Changing a minibinder's side chains against a Tubby domain

The target was a Tubby C-terminal domain-containing protein from Acereae, possibly just one domain of it: MENPVWDDGIPMISVVGDNFCVPYGLEMVVKKKIHGFKKVHYDVYDTSGNLLLQVDGNVWKLQKKRVMRDPSGLPLLTMRCKSFKWKKEWTVSPGESPEENVLFKVEESNPLRLKTRLDVFLEDKKSDKKNHSDFHVNGRFNSLSFKVYRGKSAIAQVNHHYSWGSFCKGKENFRVKVHPEVDYSFIMALLVILDEVDN

The starting design was this 77-residue minibinder: ESVDIEVLAQATIGEHLWLLLRVRFPDGRESIYLVDYNKDTGKYRTAKLPGNAPPLKDAPRFVIRELHRVIRRVAAQ

A model of the two together, with the target as the first chain:
């Protein structure tokens, strides 16, 4: 076989689950609401208006916790923050389990690296490539200018598309483009964490 | 729906994982495929070798999902 015909595959980035990876570019419509006494809520839709995810949480300084659910109310992820002296670290676990099979950790990046805000570390046995993050997030939530990267490749980014005929209410309604085969629940978890870091 | 993917051989050269796979489709057709997976970028490509099945790029989605699972399993070793 001297000259095989090579076909490029579309890499699948499945962190939470394969069923959150779709074969086309997905645009998430994110609607953030702040309810009453320090409760935060996110609804996430596709562009056809179908509900994809919901995220709820309380903004308690010492015990920041966010739970992501599917449209049926089934818990998918719990994101927990521990304030550490100079940095914040989040652990993200499946379901509502209080312990233990952490899927990934997210750390606030070194302040001297002005572009990068978050570093993401998957909890598989191969992650011991020293301290190289598996993914990183550049930009800021409040400016709606952030991107999620695997190495040098952007895998999701915010589209700040406001027009005169499509006025949205500030930073509480925005769109995120997720590349094909990228786990959109993972991307949304990173956005929730970035929001917490920036506010 | 199920697909049978057997890893016939594997080799790691630099950041590339090379796989030789036998894929048997539910309709009974099968082919041998070569996979070149870059561990650093997560990108991969496939080439069809002898067999009566089509190139993997044309395979149903459940086959592609199983291919990804096999790649991840071997890469994690």
């Amino acid at each position: 076989m001297e000259n095989p015909v090579w076909d490029d595959g579309i890499p699948m980035i499945s962190v939470v689950g394969d069923n959150f990876c779709v074969p086309y570019g997905l645009e998430m419509v994110v609607k953030k609401k702040i309810h009453g006494f320090k409760k935060v809520h996110y609804d996430v839709y596709d562009t056809s208006g179908n509900l994809l995810l919901q995220v709820d949480g309380n903004v308690w300084k010492l015990q920041k916790k966010r739970v992501m659910r599917d449209p049926s109310g089934l818990p998918l992820l719990t994101m927990r923050c521990k304030s550490f002296k100079w940095k914040k670290e989040w652990t993200v676990s499946p379901g509502e389990s209080p312990e233990e099979n952490v899927l990934f950790k997210v750390e606030e990046s070194n302040p001297l690296r002005l572009k990068t805000r978050l570093d993401v570390f998957l909890e598989d046995k191969k992650s011991d490539k020293k301290n190289h993050s598996d993914f990183h997030v550049n930009g800021r939530f409040n400016s709606l200018s952030f991107k999620v990267y695997r190495g040098k490749s952007a895998i999701a980014q915010v589209n700040h598309h406001y027009s005169w005929g499509s006025f949205c209410k500030g930073k509480e309604n925005f769109r995120v483009k997720v590349h094909p085969e990228v786990d959109y629940s993972f991307i949304m978890a990173l956005l929730v964490i970035l929001d917490e870091v920036d506010n | 729906e199920s697909v049978d993917i057997e890893v016939l051989a594997q080799a790691t050269i630099g950041e590339h994982l090379w796989l030789l796979l036998r894929v048997r489709f539910p309709d009974g057709r099968e082919s041998i495929y070569l996979v070149d997976y870059n561990k650093d970028t997560g990108k991969y490509r496939t080439a069809k070798l002898p067999g009566n099945a089509p190139p993997l790029k044309d395979a149903p989605r459940f086959v592609i999902r199983e291919l990804h699972r096999v790649i991840r399993r071997v890469a994690a070793q």

The site lay mostly on loops near the target's N-terminus. Binder Trp18, Leu34, Asp36, Arg45 and Ala47 surrounded target Trp6, while the binder's fourth strand made backbone hydrogen bonds with target Asp7 and Gly9. The binder's helix reached target Met12, Asp18, Cys21, Val22 and Glu181.

All structures and outcomes here were computed by structure prediction, not measured. At each step, a script applied substitutions to the binder, always starting from the best design so far.

Step 1 was Leu49→Met/Arg61→Ala. Loop residue Leu49 had no regular partner, while Arg61, on the helix, hydrogen-bonded to the target's Cys21 backbone, touched its Val22 and formed a salt bridge with its Glu181. The pair was predicted to diminish binding sharply, and no reliable pose emerged. Alanine has neither arginine's reach nor its charge, which makes position 61 the likelier cause.

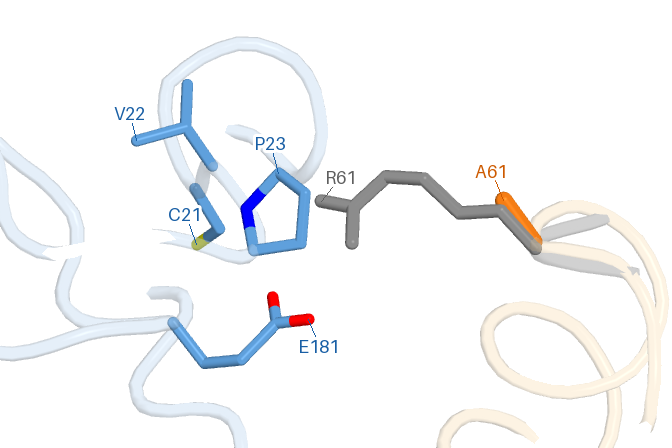
Arg61→Ala, overlaid on the earlier pose, with the old side chain gray, the new one orange, and target Cys21, Val22, Pro23 and Glu181 blue. In every panel, a dashed line is a polar contact in that particular model; some don't hold up in repeat predictions, and the text doesn't count them.

Step 2 tried Leu34→Phe/Tyr44→Ile/Arg45→Lys on the third and fourth strands. Leu34 and Arg45 rested against target Trp6; Tyr44 lay against target Gly9 and Pro11, pairing its backbone with the glycine's. The modelled interface deteriorated badly, leaving the new contacts uncertain. Phenylalanine may have crowded the tryptophan, or the other substitutions may have removed useful flat surfaces.

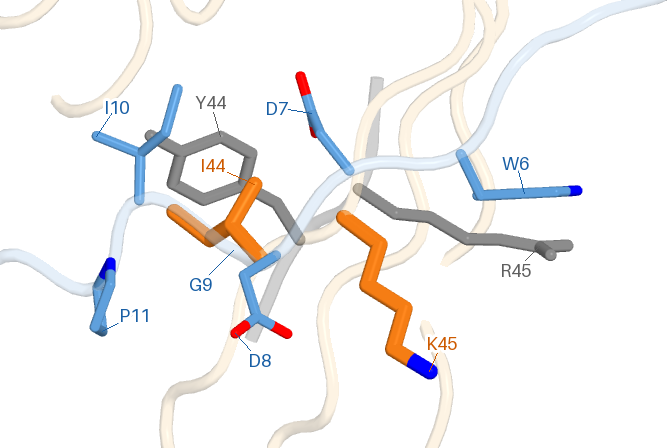
Tyr44→Ile/Arg45→Lys beside the target stretch from Trp6 to Pro11.

Step 3 was Tyr37→Phe/Ala76→Phe. Tyr37, on the third strand, grazed target Arg150, and Ala76, on the helix, had no consistent contact. This was predicted to diminish binding, though less severely than the earlier steps. The binder could not be placed with confidence, and such sparse original contacts do not explain why.

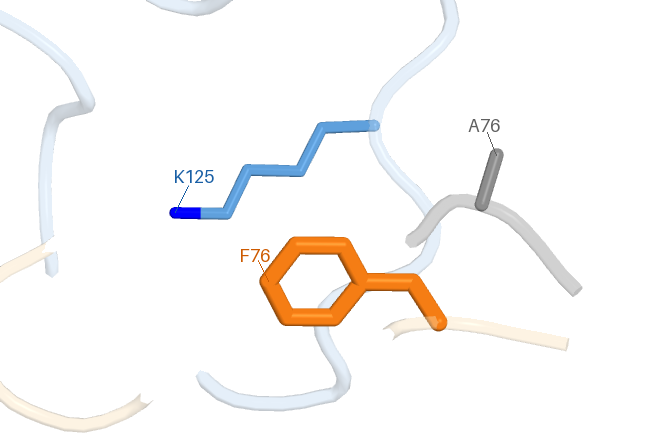
Ala76→Phe shown with target Lys125.

Step 4 combined Lys39→Arg/Ala47→Asp/Arg61→Met. Loop residue Lys39 had no steady partner, Ala47 sat against target Pro4 and Trp6, and Arg61 engaged target Cys21, Val22 and Glu181. The modelled interface deteriorated greatly and had no dependable pose. Two causes are plausible: aspartate brought a charge to a largely nonpolar spot, and methionine, although long, cannot form a salt bridge.

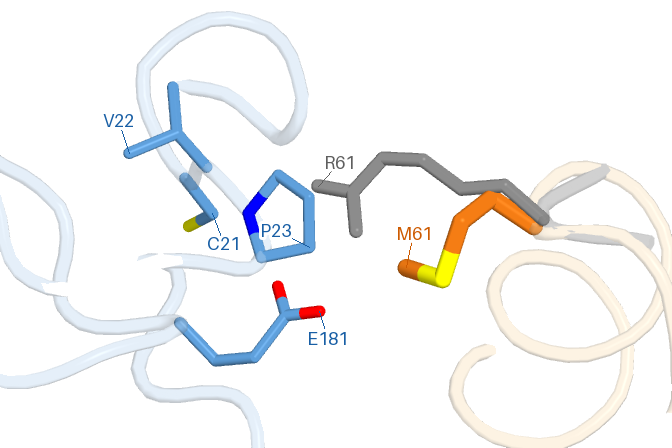
Arg61→Met, overlaid on the earlier pose, near target Cys21, Val22, Pro23 and Glu181.

Step 5, still on the starting design, was Pro55→Ser/His68→Met. Pro55, in a loop, brushed target Asp7, and His68, on the helix, leaned on target Met12. The pair was predicted to boost binding and was carried forward. Ser55 hydrogen-bonded to target Asp7, and Met68 kept the contact with target Met12. Elsewhere, binder Thr41 gained a backbone hydrogen bond to target Arg150 and binder Lys43 met target Pro11, while binder Arg69 lost its salt bridge to target Asp18. Either the serine's hydrogen bond or a greasier neighbour for the target's methionine could have helped.

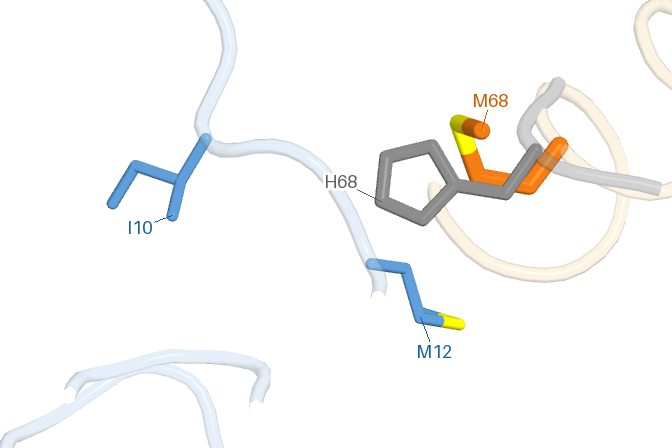
His68→Met next to target Ile10 and Met12.

Step 6 was Tyr44→Val/Arg61→Phe. Tyr44 lay on target Gly9 and paired with its backbone; Arg61 held target Cys21 and Glu181 and now touched target Pro23. The modelled interface deteriorated severely, with no trustworthy placement. Phenylalanine cannot reproduce arginine's polar bonds, and valine covers less surface than tyrosine, so both may have contributed.

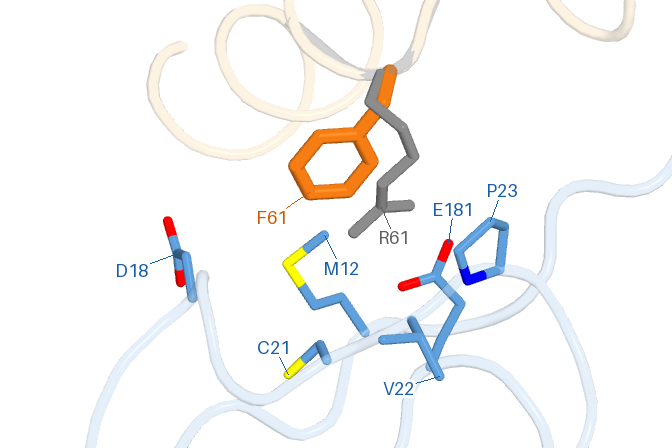
Arg61→Phe, overlaid on the earlier pose, with target residues including Cys21, Pro23 and Glu181.

Step 7 paired Leu34→Phe/Arg61→Gln, changing a neighbour of target Trp6 and the partner of target Cys21, Pro23 and Glu181. It was predicted to diminish binding greatly, and the new contacts could not be resolved. Glutamine can donate hydrogen bonds but is shorter than arginine and neutral, so polarity alone may not suffice. The bulky phenylalanine was also a suspect.

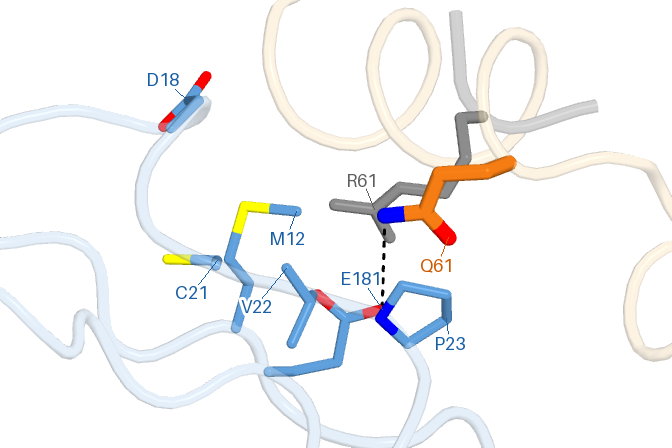
Arg61→Gln among target residues including Cys21, Pro23 and Glu181.

Step 8 was Arg45→Met/Lys57→Leu. Arg45 flanked target Trp6, and loop residue Lys57 lay against target Asp7. The modelled interface deteriorated markedly, and the pose became uncertain. Both substitutions removed positive charge near the target's acidic Asp7 and Asp8, which probably weakened the attraction there.

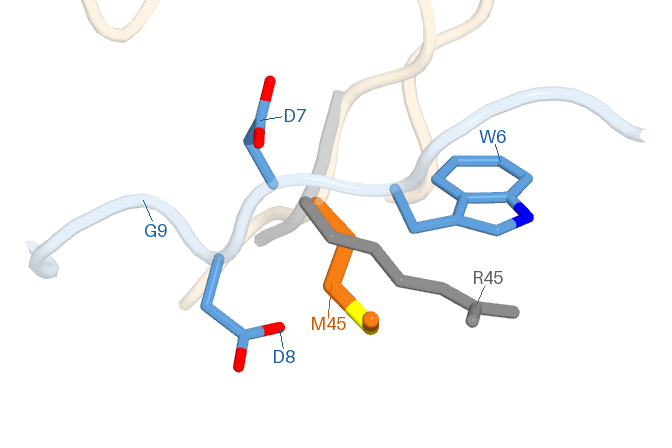
Arg45→Met, overlaid on the earlier pose, beside target Trp6, Asp7, Asp8 and Gly9.

Step 9 introduced Leu34→Ile/Ile64→Tyr. Leu34 touched target Trp6, while Ile64, on the helix, made no lasting contact. The modelled interface improved, and this became the best design so far. Ile34 still met the tryptophan, and Tyr64 hydrogen-bonded to the target's backbone at Ile10 and Met12 while resting against its Met12 and Glu181. Binder Tyr44 picked up target Ile10, and binder Lys43 let go of target Pro11. Tyrosine's longer reach and hydroxyl probably mattered most, since loops often leave backbone groups free to bond, but the two substitutions were not tested separately.

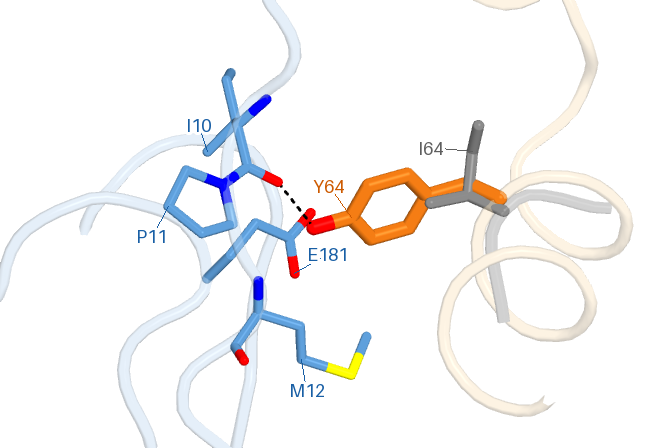
Ile64→Tyr with target Ile10, Pro11, Met12 and Glu181.

Step 10 was Tyr44→Gln/Arg61→Gln/Arg72→Met. Tyr44 covered target Gly9 through Pro11, Arg61 engaged target Cys21, Pro23 and Glu181, and helix residue Arg72 by now formed a salt bridge with target Asp18. Together they were predicted to diminish binding steeply, and no credible pose remained. Losing an aromatic ring along with the salt-bridging charges offers several explanations that cannot be separated.

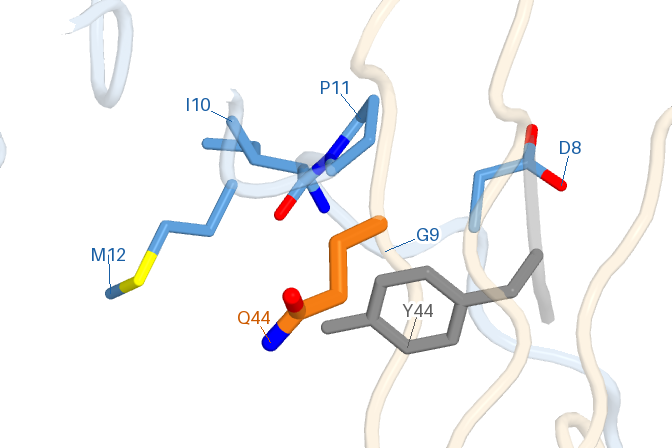
Tyr44→Gln, overlaid on the earlier pose, along target Asp8 to Met12.

Step 11 tried Thr46→Phe/Gln77→Leu. Thr46, on the fourth strand, paired its backbone with that of target Asp7, and the terminal Gln77 skimmed target Lys126. The modelled interface deteriorated sharply, without a clear binding arrangement. A backbone bond needs no particular side chain, but a large ring may have kept the two chains from approaching closely.

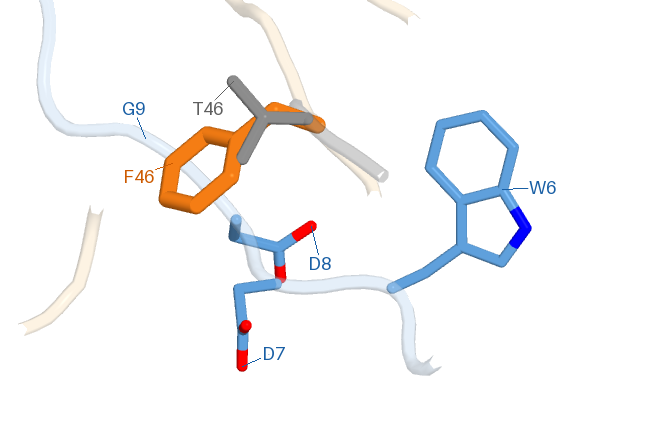
Thr46→Phe beside target Trp6, Asp7, Asp8 and Gly9.

Step 12 was Arg69→Met/Arg72→Lys/Gln77→Lys. On the helix, Arg69 no longer had a steady partner and Arg72 paired with target Asp18; Gln77 lightly touched target Lys126. The set was predicted to diminish binding heavily, and the pose was unreliable. Lysine keeps the charge at 72 but may not match arginine's reach or forked hydrogen bonding. Removing a positive charge at 69, or adding one near the target's lysine, could also have hurt.

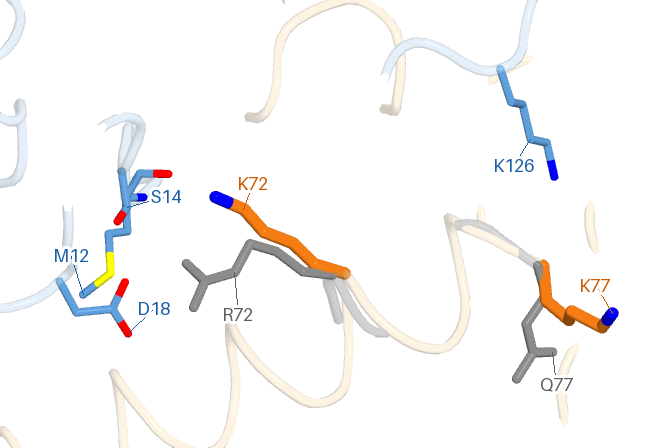
Arg72→Lys/Gln77→Lys, overlaid on the earlier pose, with target Met12, Ser14, Asp18 and Lys126.

Step 13 made Tyr64→Leu/Gln77→Asp. Tyr64 bonded to the target's backbone at Ile10 and Met12 and lay against its Met12 and Glu181, while Gln77 only just reached target Lys126. The modelled interface deteriorated greatly. This time the pose could be read: neither new residue held a consistent contact, and binder Tyr44 lost target Ile10. That supports the inference that position 64 needed tyrosine's length and hydroxyl, since leucine, like the original isoleucine, failed to engage.

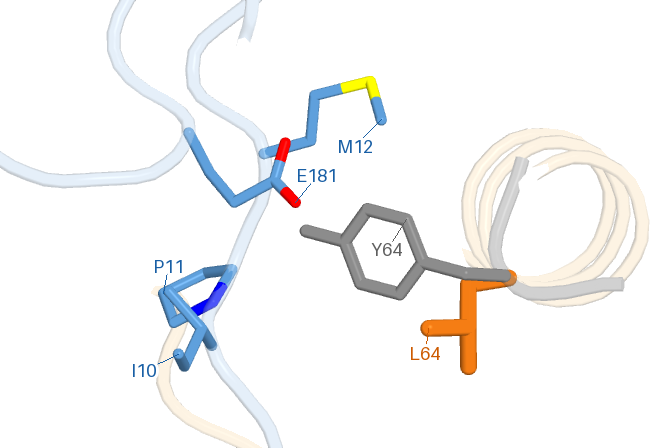
Tyr64→Leu with target Ile10, Pro11, Met12 and Glu181.

Step 14 was Arg61→Gln/Tyr64→Leu. Both old residues contacted target Glu181 and hydrogen-bonded to the target's backbone. The pair was predicted to diminish binding drastically, leaving no secure placement. The helix had probably lost its main polar anchors.

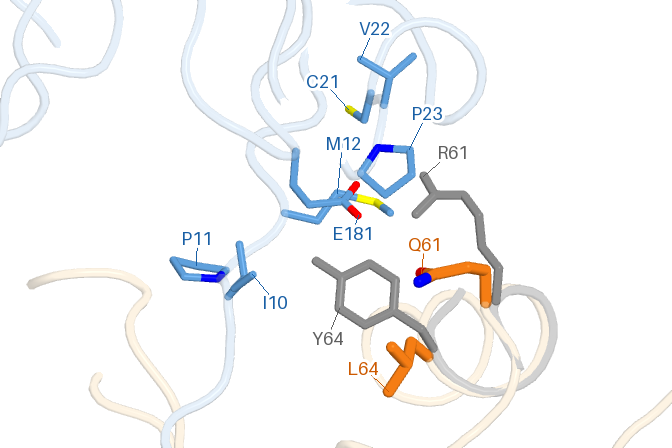
Arg61→Gln/Tyr64→Leu, overlaid on the earlier pose, with target residues including Ile10, Met12, Cys21 and Glu181.

Step 15 tried Lys57→Arg/Arg72→Val. Lys57 lay against target Asp7 in a salt bridge, and Arg72 formed one with target Asp18. The modelled interface deteriorated badly, and the new contacts were indeterminate. Short, neutral valine seems the likelier cause, because position 57 kept its charge, although arginine's different shape there may also have mattered.

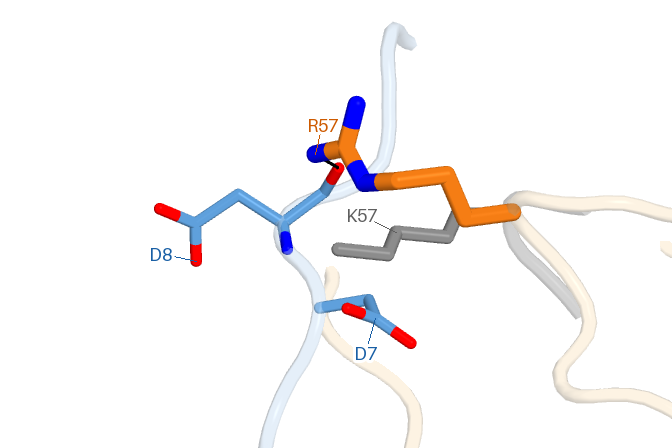
Lys57→Arg near target Asp7 and Asp8.

Step 16 was Gln10→Arg/Asn52→Asp/Arg65→Leu. Gln10, on the first strand, and Asn52, in a loop, had no regular partners, while Arg65, on the helix, grazed target Met12 and Asp18. The combination was predicted to boost binding, and all three were kept. Binder Arg10 and Asp52 made no steady contact either, and Leu65 only brushed target Met12. Leucine may suit that nonpolar neighbour, but the contacts do not really explain the gain.

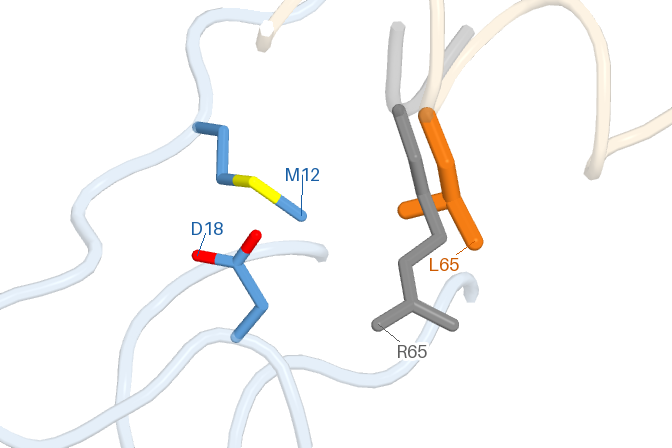
Arg65→Leu near target Met12 and Asp18.

Step 17 was Tyr64→Trp/Arg72→Ala. Tyr64 hydrogen-bonded to the target's Ile10 backbone and rested on its Met12 and Glu181, and Arg72 still paired with target Asp18. The modelled interface deteriorated severely, with no convincing pose. Tryptophan is aromatic but bulkier and lacks the hydroxyl, and alanine cannot form a salt bridge, so either could have been responsible.

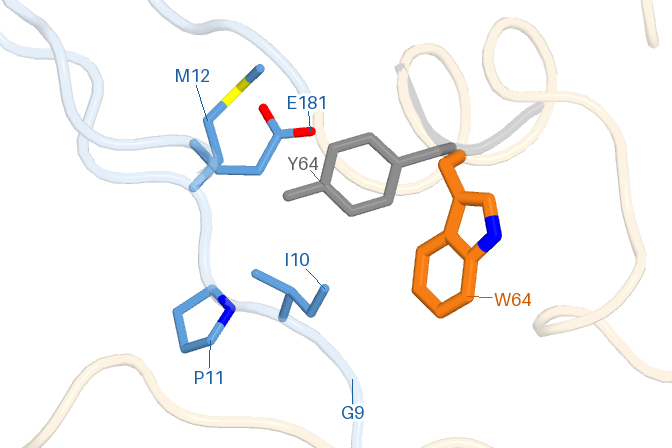
Tyr64→Trp, overlaid on the earlier pose, with target Gly9 to Met12 and Glu181.

The best design overall came from step 16 and carried Gln10→Arg/Leu34→Ile/Asn52→Asp/Pro55→Ser/Ile64→Tyr/Arg65→Leu/His68→Met. Its interface was modelled with confidence and was greatly improved over the start.

Its sequence was: ESVDIEVLARATIGEHLWLLLRVRFPDGRESIYIVDYNKDTGKYRTAKLPGDAPSLKDAPRFVYLELMRVIRRVAAQ

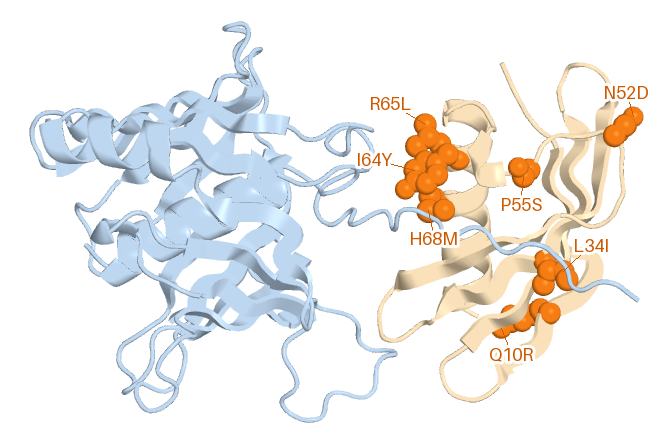
The final complex, with the target pale blue, the binder pale orange and the side chains that differ from the start as orange spheres.

For this target, the predictions favored a binder that laid a strand along the N-terminal loop, with the backbones of binder Tyr44 and Thr46 bonded to target Gly9 and Asp7. Around target Trp6 they favored binder Trp18, Ile34, Asp36, Arg45 and a small Ala47, with Lys57 near target Asp7. On the helix, they favored arginine at 61 for target Glu181 and the Cys21 backbone, tyrosine at 64 for the target's Ile10 backbone, nonpolar methionine at 68 beside target Met12, and arginine at 72 for target Asp18.

The predictions disfavored every variant that replaced binder Arg61, Arg72, Tyr44 or Tyr64, as well as those that put phenylalanine at 34 or 46, placed an acid at 47, or removed the positive charges at 45 and 57. Because the substitutions always came in groups, each of these single-position preferences remains an inference.